# Reading a nanobody interface on a DUF4365 protein

The surface this nanobody covers is a patchwork of strands, loops and part of a helix, with aromatic and aliphatic side chains lying beside polar ones. It belongs to the target, a DUF4365 domain-containing protein from Pasteurellaceae, and the sequence here may be just one domain of it. All structures are models, and every verdict on whether a mutation helps, hurts or preserves binding comes from computation rather than measurement.

Target sequence: MLSPTKQMEQFNIAYVLAITARAGFNHSVPVVDDHSIDIAISAEFPTEKGKRSDPEIKLQLKSEGDVQIKNGVVSYTLKKKNYDDLRKNCANPRYLIVCDLPKKPSQWLSHKKKFMTLKRHCYWISLKDFPAISNKSSVTLKIPVNQRFTTDVLIQMIECARVGANL

Starting nanobody: QVQLVESGGGLVQAGGSLRLSCAASGISLRINAMAWYRQDPGKQRALVARIPGERYTQYDDSVKGRFTISRDNAKNTVHLQMNSLKPEDTAVYYCNAYNYLEPADYWGQGTQVTVSS

A model of the two together, with the target as the first chain:
Amino acid sequence: MLSPTKQMEQFNIAYVLAITARAGFNHSVPVVDDHSIDIAISAEFPTEKGKRSDPEIKLQLKSEGDVQIKNGVVSYTLKKKNYDDLRKNCANPRYLIVCDLPKKPSQWLSHKKKFMTLKRHCYWISLKDFPAISNKSSVTLKIPVNQRFTTDVLIQMIECARVGANL
Amino acid sequence: QVQLVESGGGLVQAGGSLRLSCAASGISLRINAMAWYRQDPGKQRALVARIPGERYTQYDDSVKGRFTISRDNAKNTVHLQMNSLKPEDTAVYYCNAYNYLEPADYWGQGTQVTVSS
Repeated sequence: MLSPTKQMEQFNIAYVLAITARAGFNHSVPVVDDHSIDIAISAEFPTEKGKRSDPEIKLQLKSEGDVQIKNGVVSYTLKKKNYDDLRKNCANPRYLIVCDLPKKPSQWLSHKKKFMTLKRHCYWISLKDFPAISNKSSVTLKIPVNQRFTTDVLIQMIECARVGANL
Repeated sequence: QVQLVESGGGLVQAGGSLRLSCAASGISLRINAMAWYRQDPGKQRALVARIPGERYTQYDDSVKGRFTISRDNAKNTVHLQMNSLKPEDTAVYYCNAYNYLEPADYWGQGTQVTVSS
């Protein structure tokens, strides 16, 4: 029996990988380290002038139950190490993915007559070129809920990576 | 102190084009989601277009395919290219900045867009 934390991590991985599969993209074996999950997502495209044929992005998933959401804004406190890693200007764009998952596993997945549902949403942000922080071990990010991580967003992340850009 | 200054509004005939500009000072656009809102007389401000980062854009359904939001972080500017304008696009348009690190919501003074038949 997986621990509650490990169970949550596996569910959040499955959630993101379902979106990845829906987009038609490849993924790396997920790397889970403490409270962080790293996944590389890639795709192959026909040759096109000025565009990379094999773009890749890196997602850092944060596995927490009941993420703080108030007035349409996700508040997430990110350790300085992860903040500094994510703000680098890398050849492969990097994004933070914050997943809002109910604390009770019984609320994660509901089986309906013609479909099933997963709760709730994941939210994205790029920290590329964000300023360094000093005298703090963490930073709190304020992410509006209209930055949902969806198939359309993932497709655009990959399309941007073809030209070395972030969303 | 933070200041957003809109320009480029005016009177235009239906089918015409306008390009709105928003110049920001006192903030860096890099840590802000940028947006354009509109306000009709007697109504609340409504989102027209949003650009949370470098390239991802979000549009109200009524302007998709006609309006394009863009940003230039180096020049600290945001633009709204408005094509195929219709009389119902007539409104005051506001530039908006939302800070991801220090939760602050900044607004410009607005610029009038009037589209005649």

Numbering runs sequentially along each chain, with no antibody scheme. Mutations are always in the binder, and each variant is built on the running best.

## 1. Ile31→Val and Pro103→Gly

Ile31→Val with Pro103→Gly — predicted call: better. In CDR1, valine keeps isoleucine's contacts with target Phe130 and Pro131. In CDR3, proline rests against target Lys142, which glycine hardly reaches. Binder Tyr98 gains a hydrogen bond to that lysine's backbone while leaving target Val73, and binder Arg30 settles against target Asp129. A more flexible CDR3 may fit better, but neither mutation can take the credit alone. Both carry forward.

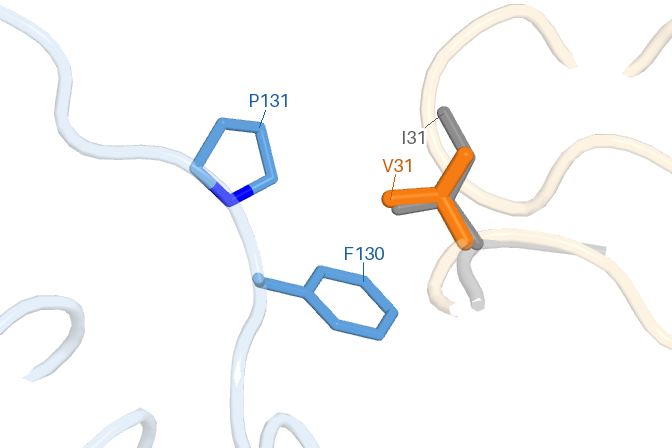
Ile31→Val beside target Phe130 and Pro131, with the old side chain in gray, the new one in orange and target residues in blue. Only one of the repeated predictions is pictured each time, with dashes for its possible hydrogen bonds; the text counts only contacts that most of the models share.

## 2. Arg55→Lys and Gly103→Leu

Swapping in Arg55→Lys and Gly103→Leu is expected to leave the nanobody a weaker binder. Lysine in CDR2 keeps arginine's charge and its contacts with target Cys160, Ala165 and Leu167, while leucine restores contact with target Lys142. The contacts do not explain the loss, and the running best stays.

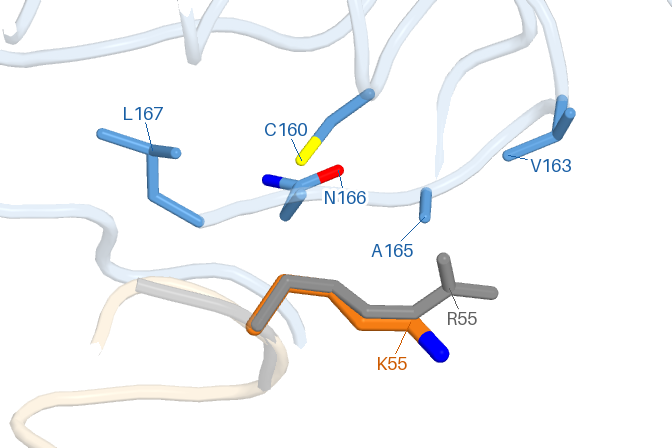
Arg55→Lys near target Cys160, Ala165 and Leu167.

## 3. Gly53→Ser and Gly103→Ile

If Gly53→Ser and Gly103→Ile are made, predicted binding is poorer. Serine in CDR2 hydrogen-bonds to the backbone of target Leu167, which glycine only grazes, and binder Arg55 adds a backbone bond there. Isoleucine stays marginal to target Lys142. However, binder Pro52 leaves target Trp124, and binder Glu54 loses its bond to the backbone of target Asn166. The new bonds may come at the cost of CDR2's fit. Neither mutation is kept.

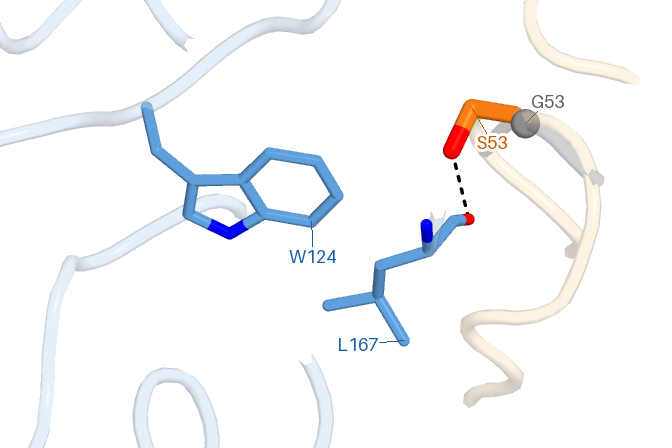
Gly53→Ser with target Trp124 and Leu167.

## 4. Gly53→Asn and Tyr100→Gly

With the running best as the baseline, Gly53→Asn plus Tyr100→Gly sharply lowers predicted affinity. Binder Tyr100, in CDR3, lies against target Ile125, Phe130, Pro144 and Gln147, and hydrogen-bonds to that glutamine. Glycine keeps only the backbone bond to target Lys142. Asparagine picks up target Trp124, but binder Glu54 lets go of target Asn166. Emptying the ring's mostly hydrophobic site is the likeliest cause, and the pair is dropped.

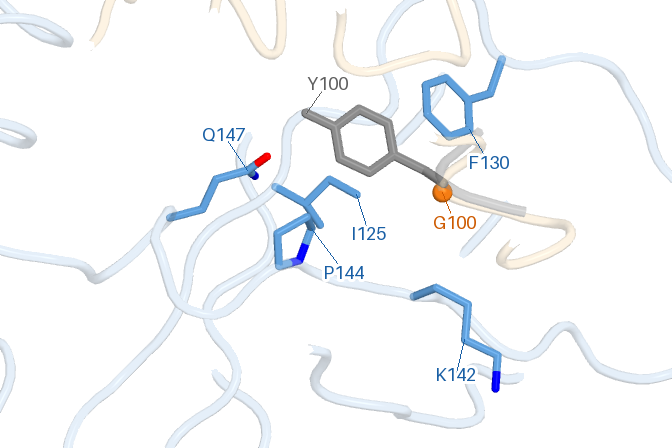
Tyr100→Gly among target Ile125, Phe130, Lys142, Pro144 and Gln147.

## 5. Pro52→Arg and Glu54→Arg

Pro52→Arg with Glu54→Arg — predicted call: worse. Arg54 trades glutamate's salt bridge with target Lys128 for one with target Asp129, and loses target Asn166. Arg52 gives up proline's contact with target Trp124 and hydrogen-bonds to target Asn146. Meanwhile binder Arg50, also in CDR2, loses its bonds to target Asn146 and Gln147. The newcomer seems to displace an established partner, and the running best stands.

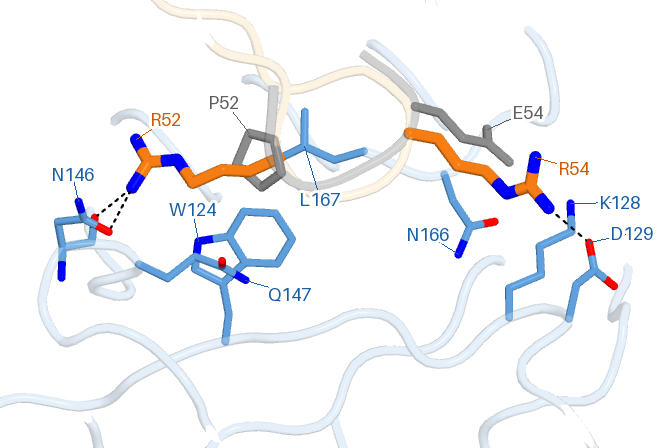
Pro52→Arg and Glu54→Arg with target Trp124, Lys128, Asp129, Asn146 and Gln147.

## 6. Pro52→Gln and Arg55→Ala

Swapping in Pro52→Gln and Arg55→Ala should, by prediction, weaken binding. Glutamine leaves target Trp124 and hydrogen-bonds to target Asn146 and Gln147, and again binder Arg50 loses those same bonds. This repeat suggests that long polar side chains at 52 compete with Arg50, as proline cannot. Alanine keeps target Leu167 but falls short of Cys160 and Ala165, which may add to the cost. Both are discarded.

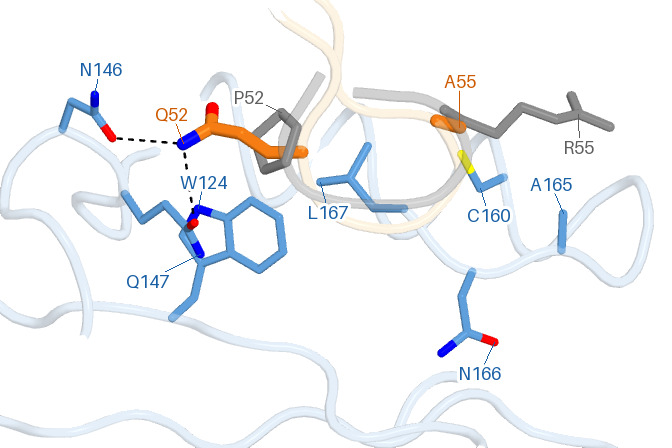
Pro52→Gln and Arg55→Ala with target Trp124, Asn146, Gln147, Cys160, Ala165 and Leu167.

## 7. Ser28→Asp and Tyr98→Phe

If Ser28→Asp and Tyr98→Phe are made, binding is predicted to be better. Phenylalanine gives up tyrosine's hydrogen bond to the backbone of target Lys142, keeps its contacts with Lys142 and Pro144, and reaches target Val73. A purely nonpolar ring plausibly suits these neighbors. Neither residue at 28, in CDR1, touches the target consistently, but nearby binder Arg30 shifts to a hydrogen bond with the backbone of target Asp129, so an indirect contribution is possible. Both mutations join the running best.

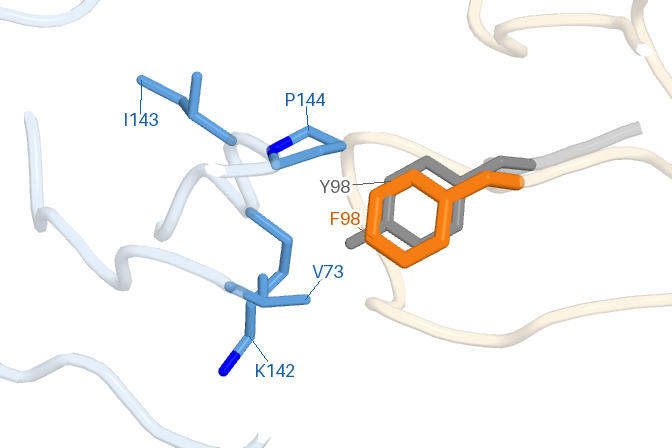
Tyr98→Phe beside target Val73, Lys142 and Pro144.

## 8. Tyr56→His and Tyr100→Met

Against the running best, Tyr56→His plus Tyr100→Met lowers predicted affinity. Binder Tyr56, in CDR2, spans target Trp124, Val153, Gln156 and Leu167. The smaller histidine hydrogen-bonds to Gln156 but loses Val153. Methionine holds target Ile125 and Pro144 while losing Phe130 and Gln147. Each site seems less well filled, though the blame cannot be divided. The tyrosines stay.

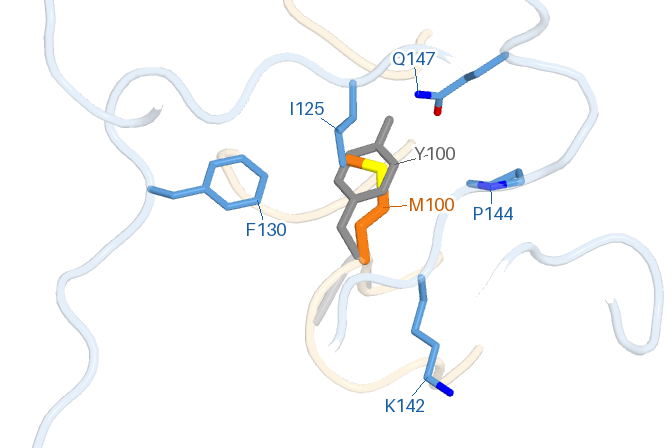
Tyr100→Met among target Ile125, Phe130, Lys142, Pro144 and Gln147.

## 9. Arg50→Tyr and Tyr56→Thr

Arg50→Tyr with Tyr56→Thr — predicted call: far worse. Tyrosine at 50 still meets target Pro144, but bonds to the backbone of target Lys142 instead of to Asn146 and Gln147. Threonine only brushes target Asp129 and Leu167, abandoning the rest of the old ring's patch. The whole nanobody sits differently, suggesting that one or both original residues help fix its orientation. This variant is set aside.

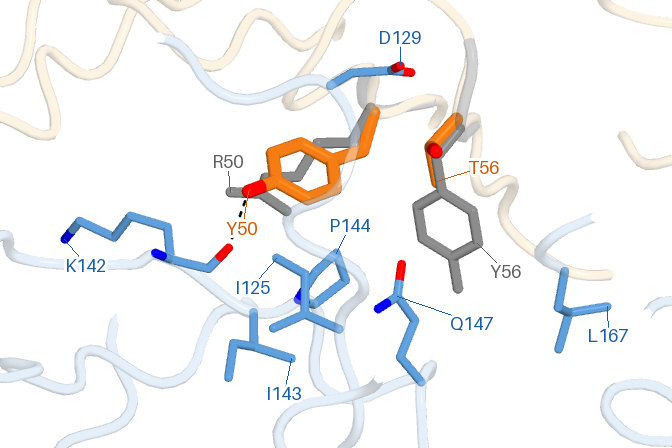
Arg50→Tyr and Tyr56→Thr, with the old binder laid onto the new pose, near target Asp129, Lys142, Pro144, Gln147 and Leu167.

## 10. Arg30→Lys and Arg55→Met

Swapping in Arg30→Lys and Arg55→Met is predicted to leave an about equally good binder. Lysine loses arginine's bond to the backbone of target Asp129 and only skims the surface. Methionine keeps target Cys160 and Ala165 and adds Val163, so this nonpolar patch apparently needs no charge. Either both changes are minor or they offset each other. The running best is unchanged.

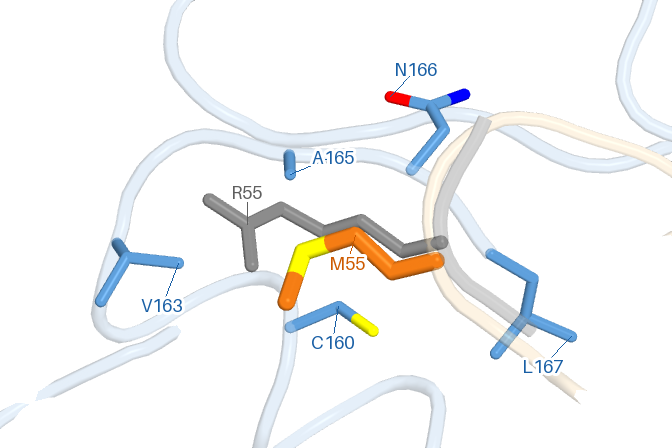
Arg55→Met near target Cys160, Val163 and Ala165.

## 11. Arg30→Phe and Phe98→Pro

If Arg30→Phe and Phe98→Pro are made, binding is likely to be much poorer in the prediction. Phe30 touches target Asp129 without arginine's hydrogen bond. Proline loses the ring's hold on target Val73, Lys142 and Pro144, and may also distort CDR3. Binder Glu102 gains a salt bridge to target Lys136, and binder Gly103 a backbone bond to target Lys142, but these evidently do not compensate. Neither mutation survives.

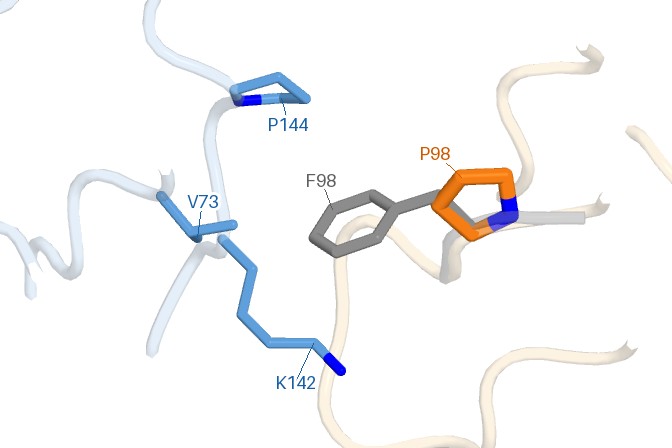
Phe98→Pro with target Val73, Lys142 and Pro144.

## 12. Tyr56→Val and Gly103→Tyr

Relative to the running best, Tyr56→Val plus Gly103→Tyr reduces predicted affinity. Valine retains target Trp124 and Leu167 but cannot reach Val153 and Gln156 on the helix. Tyr103 leans on target Lys142, as leucine did in another losing variant. Position 56 seems to need reach as well as hydrophobicity, although position 103 may share the blame. The pair is not kept.

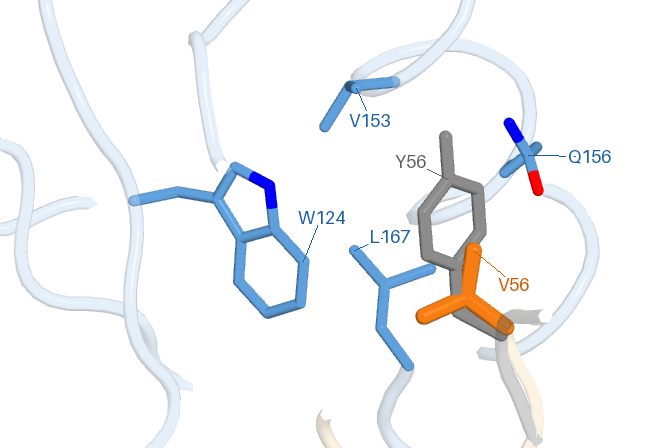
Tyr56→Val among target Trp124, Val153, Gln156 and Leu167.

## 13. Asn99→Asp and Tyr100→Gln

Asn99→Asp with Tyr100→Gln — predicted call: far worse. Aspartate, like asparagine, scarcely meets target Lys142 and forms no salt bridge. Glutamine keeps target Ile125 and the backbone bond but loses Phe130, Pro144 and Gln147. Binder Leu101 gains target Pro131, while binder Pro52 leaves target Trp124. An amide is probably a poor replacement for the ring in this greasy site, and the running best holds.

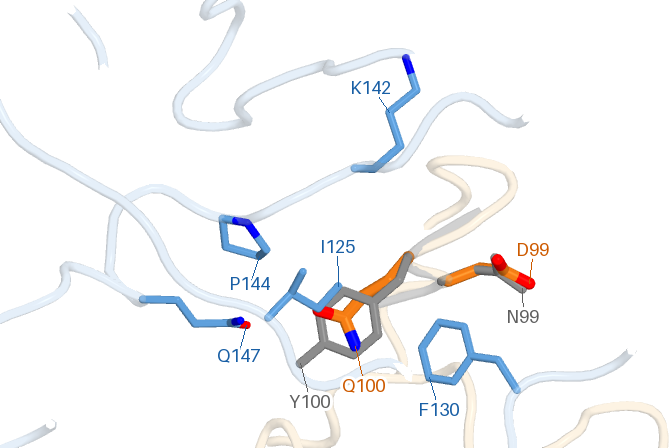
Asn99→Asp and Tyr100→Gln near target Ile125, Phe130, Lys142, Pro144 and Gln147.

## 14. Tyr100→Trp and Gly103→Pro

Swapping in Tyr100→Trp and Gly103→Pro is expected to give a much weaker binder. Tryptophan touches all of tyrosine's neighbors and adds target Ile143, but lacks the hydrogen bond to target Gln147, and binder Pro52 loses target Trp124. Proline, like glycine, hardly meets target Lys142. The contacts only partly explain so large a drop: the bigger ring may crowd the site, or the returning proline may stiffen CDR3. Both are dropped.

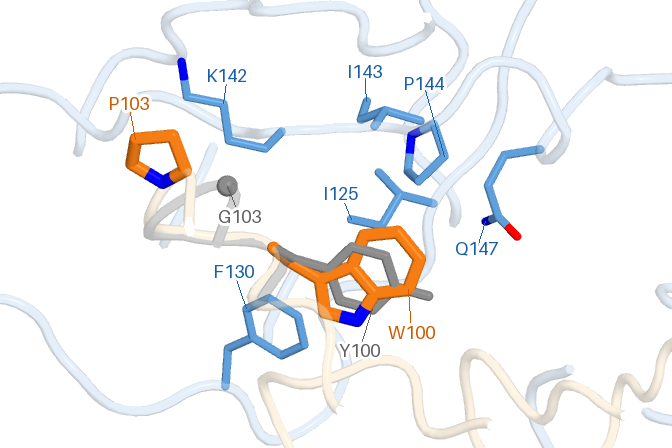
Tyr100→Trp and Gly103→Pro with target Ile125, Phe130, Lys142, Ile143, Pro144 and Gln147.

## 15. Asn99→Arg and Tyr100→Asn

If Asn99→Arg and Tyr100→Asn are made, predicted binding is far poorer. Arginine remains peripheral to target Lys142. Asn100 keeps target Ile125 and Phe130 and adds a bond to the Lys142 backbone, but loses Pro144 and Gln147. Despite small gains elsewhere, binder Arg30, Arg50 and Pro52 each lose a contact, suggesting that the tyrosine also steadies the wider interface. The running best remains.

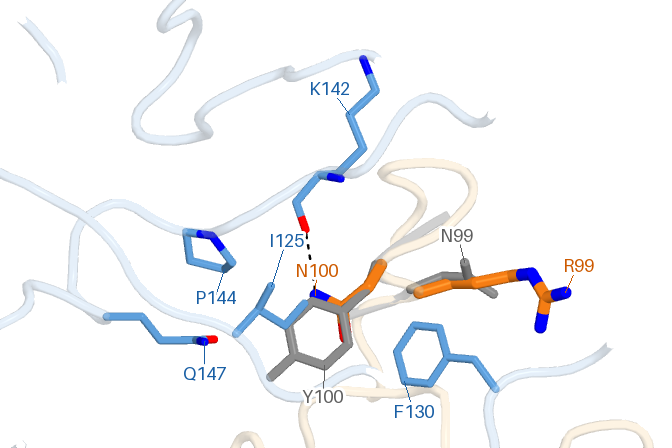
Asn99→Arg and Tyr100→Asn near target Ile125, Phe130, Lys142, Pro144 and Gln147.

## 16. Phe98→Leu and Leu101→Ile

With the running best as the baseline, Phe98→Leu plus Leu101→Ile lowers computed affinity. Leu98 keeps target Pro144 but loses Val73 and Lys142. Ile101 retains target Phe130 and adds Val139, while binder Arg50 loses some contact with target Gln147. The lost breadth of the ring at 98 probably outweighs the gain at 101. Neither mutation carries forward.

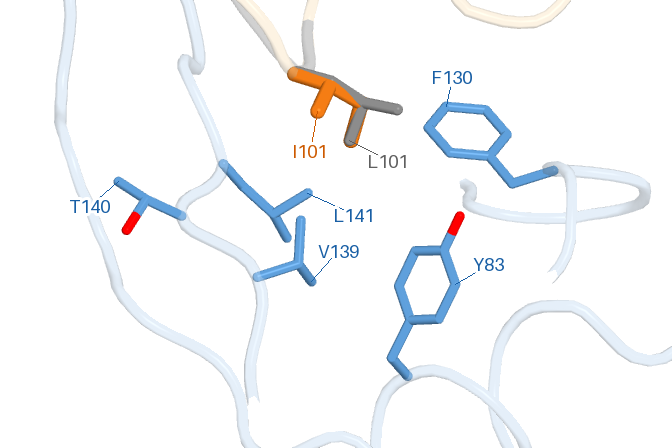
Leu101→Ile near target Phe130 and Val139.

## The best design

The overall best is variant 7, carrying Ser28→Asp, Ile31→Val, Tyr98→Phe and Pro103→Gly. It is predicted to bind far better than the starting nanobody, with a confidently modelled interface.

Final sequence: QVQLVESGGGLVQAGGSLRLSCAASGIDLRVNAMAWYRQDPGKQRALVARIPGERYTQYDDSVKGRFTISRDNAKNTVHLQMNSLKPEDTAVYYCNAFNYLEGADYWGQGTQVTVSS

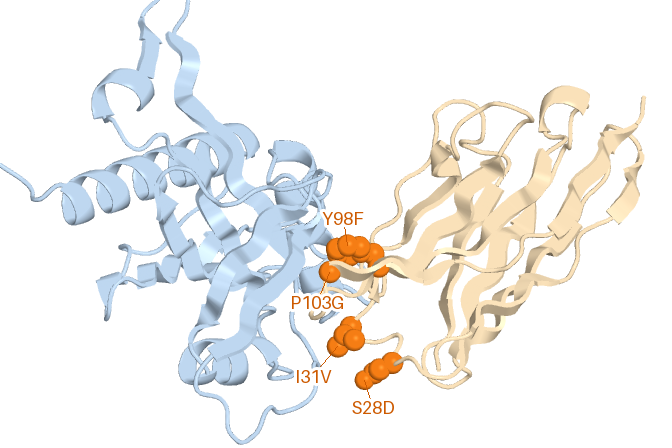
The final complex, with the target in pale blue, the binder in pale orange and the side chains that differ from the start as orange spheres.

## What this target wants

Because mutations come in pairs, these single-position preferences are inferences. The predictions most consistently favor tyrosine at binder position 100, with its ring against target Ile125, Phe130 and Pro144 and a hydrogen bond to Gln147. They also favor Phe98 across target Val73, Lys142 and Pro144, and Tyr56 reaching from target Trp124 to the helix. On the polar side, they favor Arg50 bonding to target Asn146 and Gln147, with a compact Pro52 beside it.

Binder Val31 and Leu101 supply aliphatic cover for target Phe130. Positions 30 and 55 look more tolerant, accepting lysine and methionine together, while Asp28 accompanies a gain without steady contact.

The predictions argue against shrinking the rings at 56, 98 and 100, enlarging the one at 100, or putting long polar side chains at 52. They also lean toward keeping glycine at 53 and 103. An added hydrogen bond or salt bridge is not favored when it comes at the expense of these established contacts.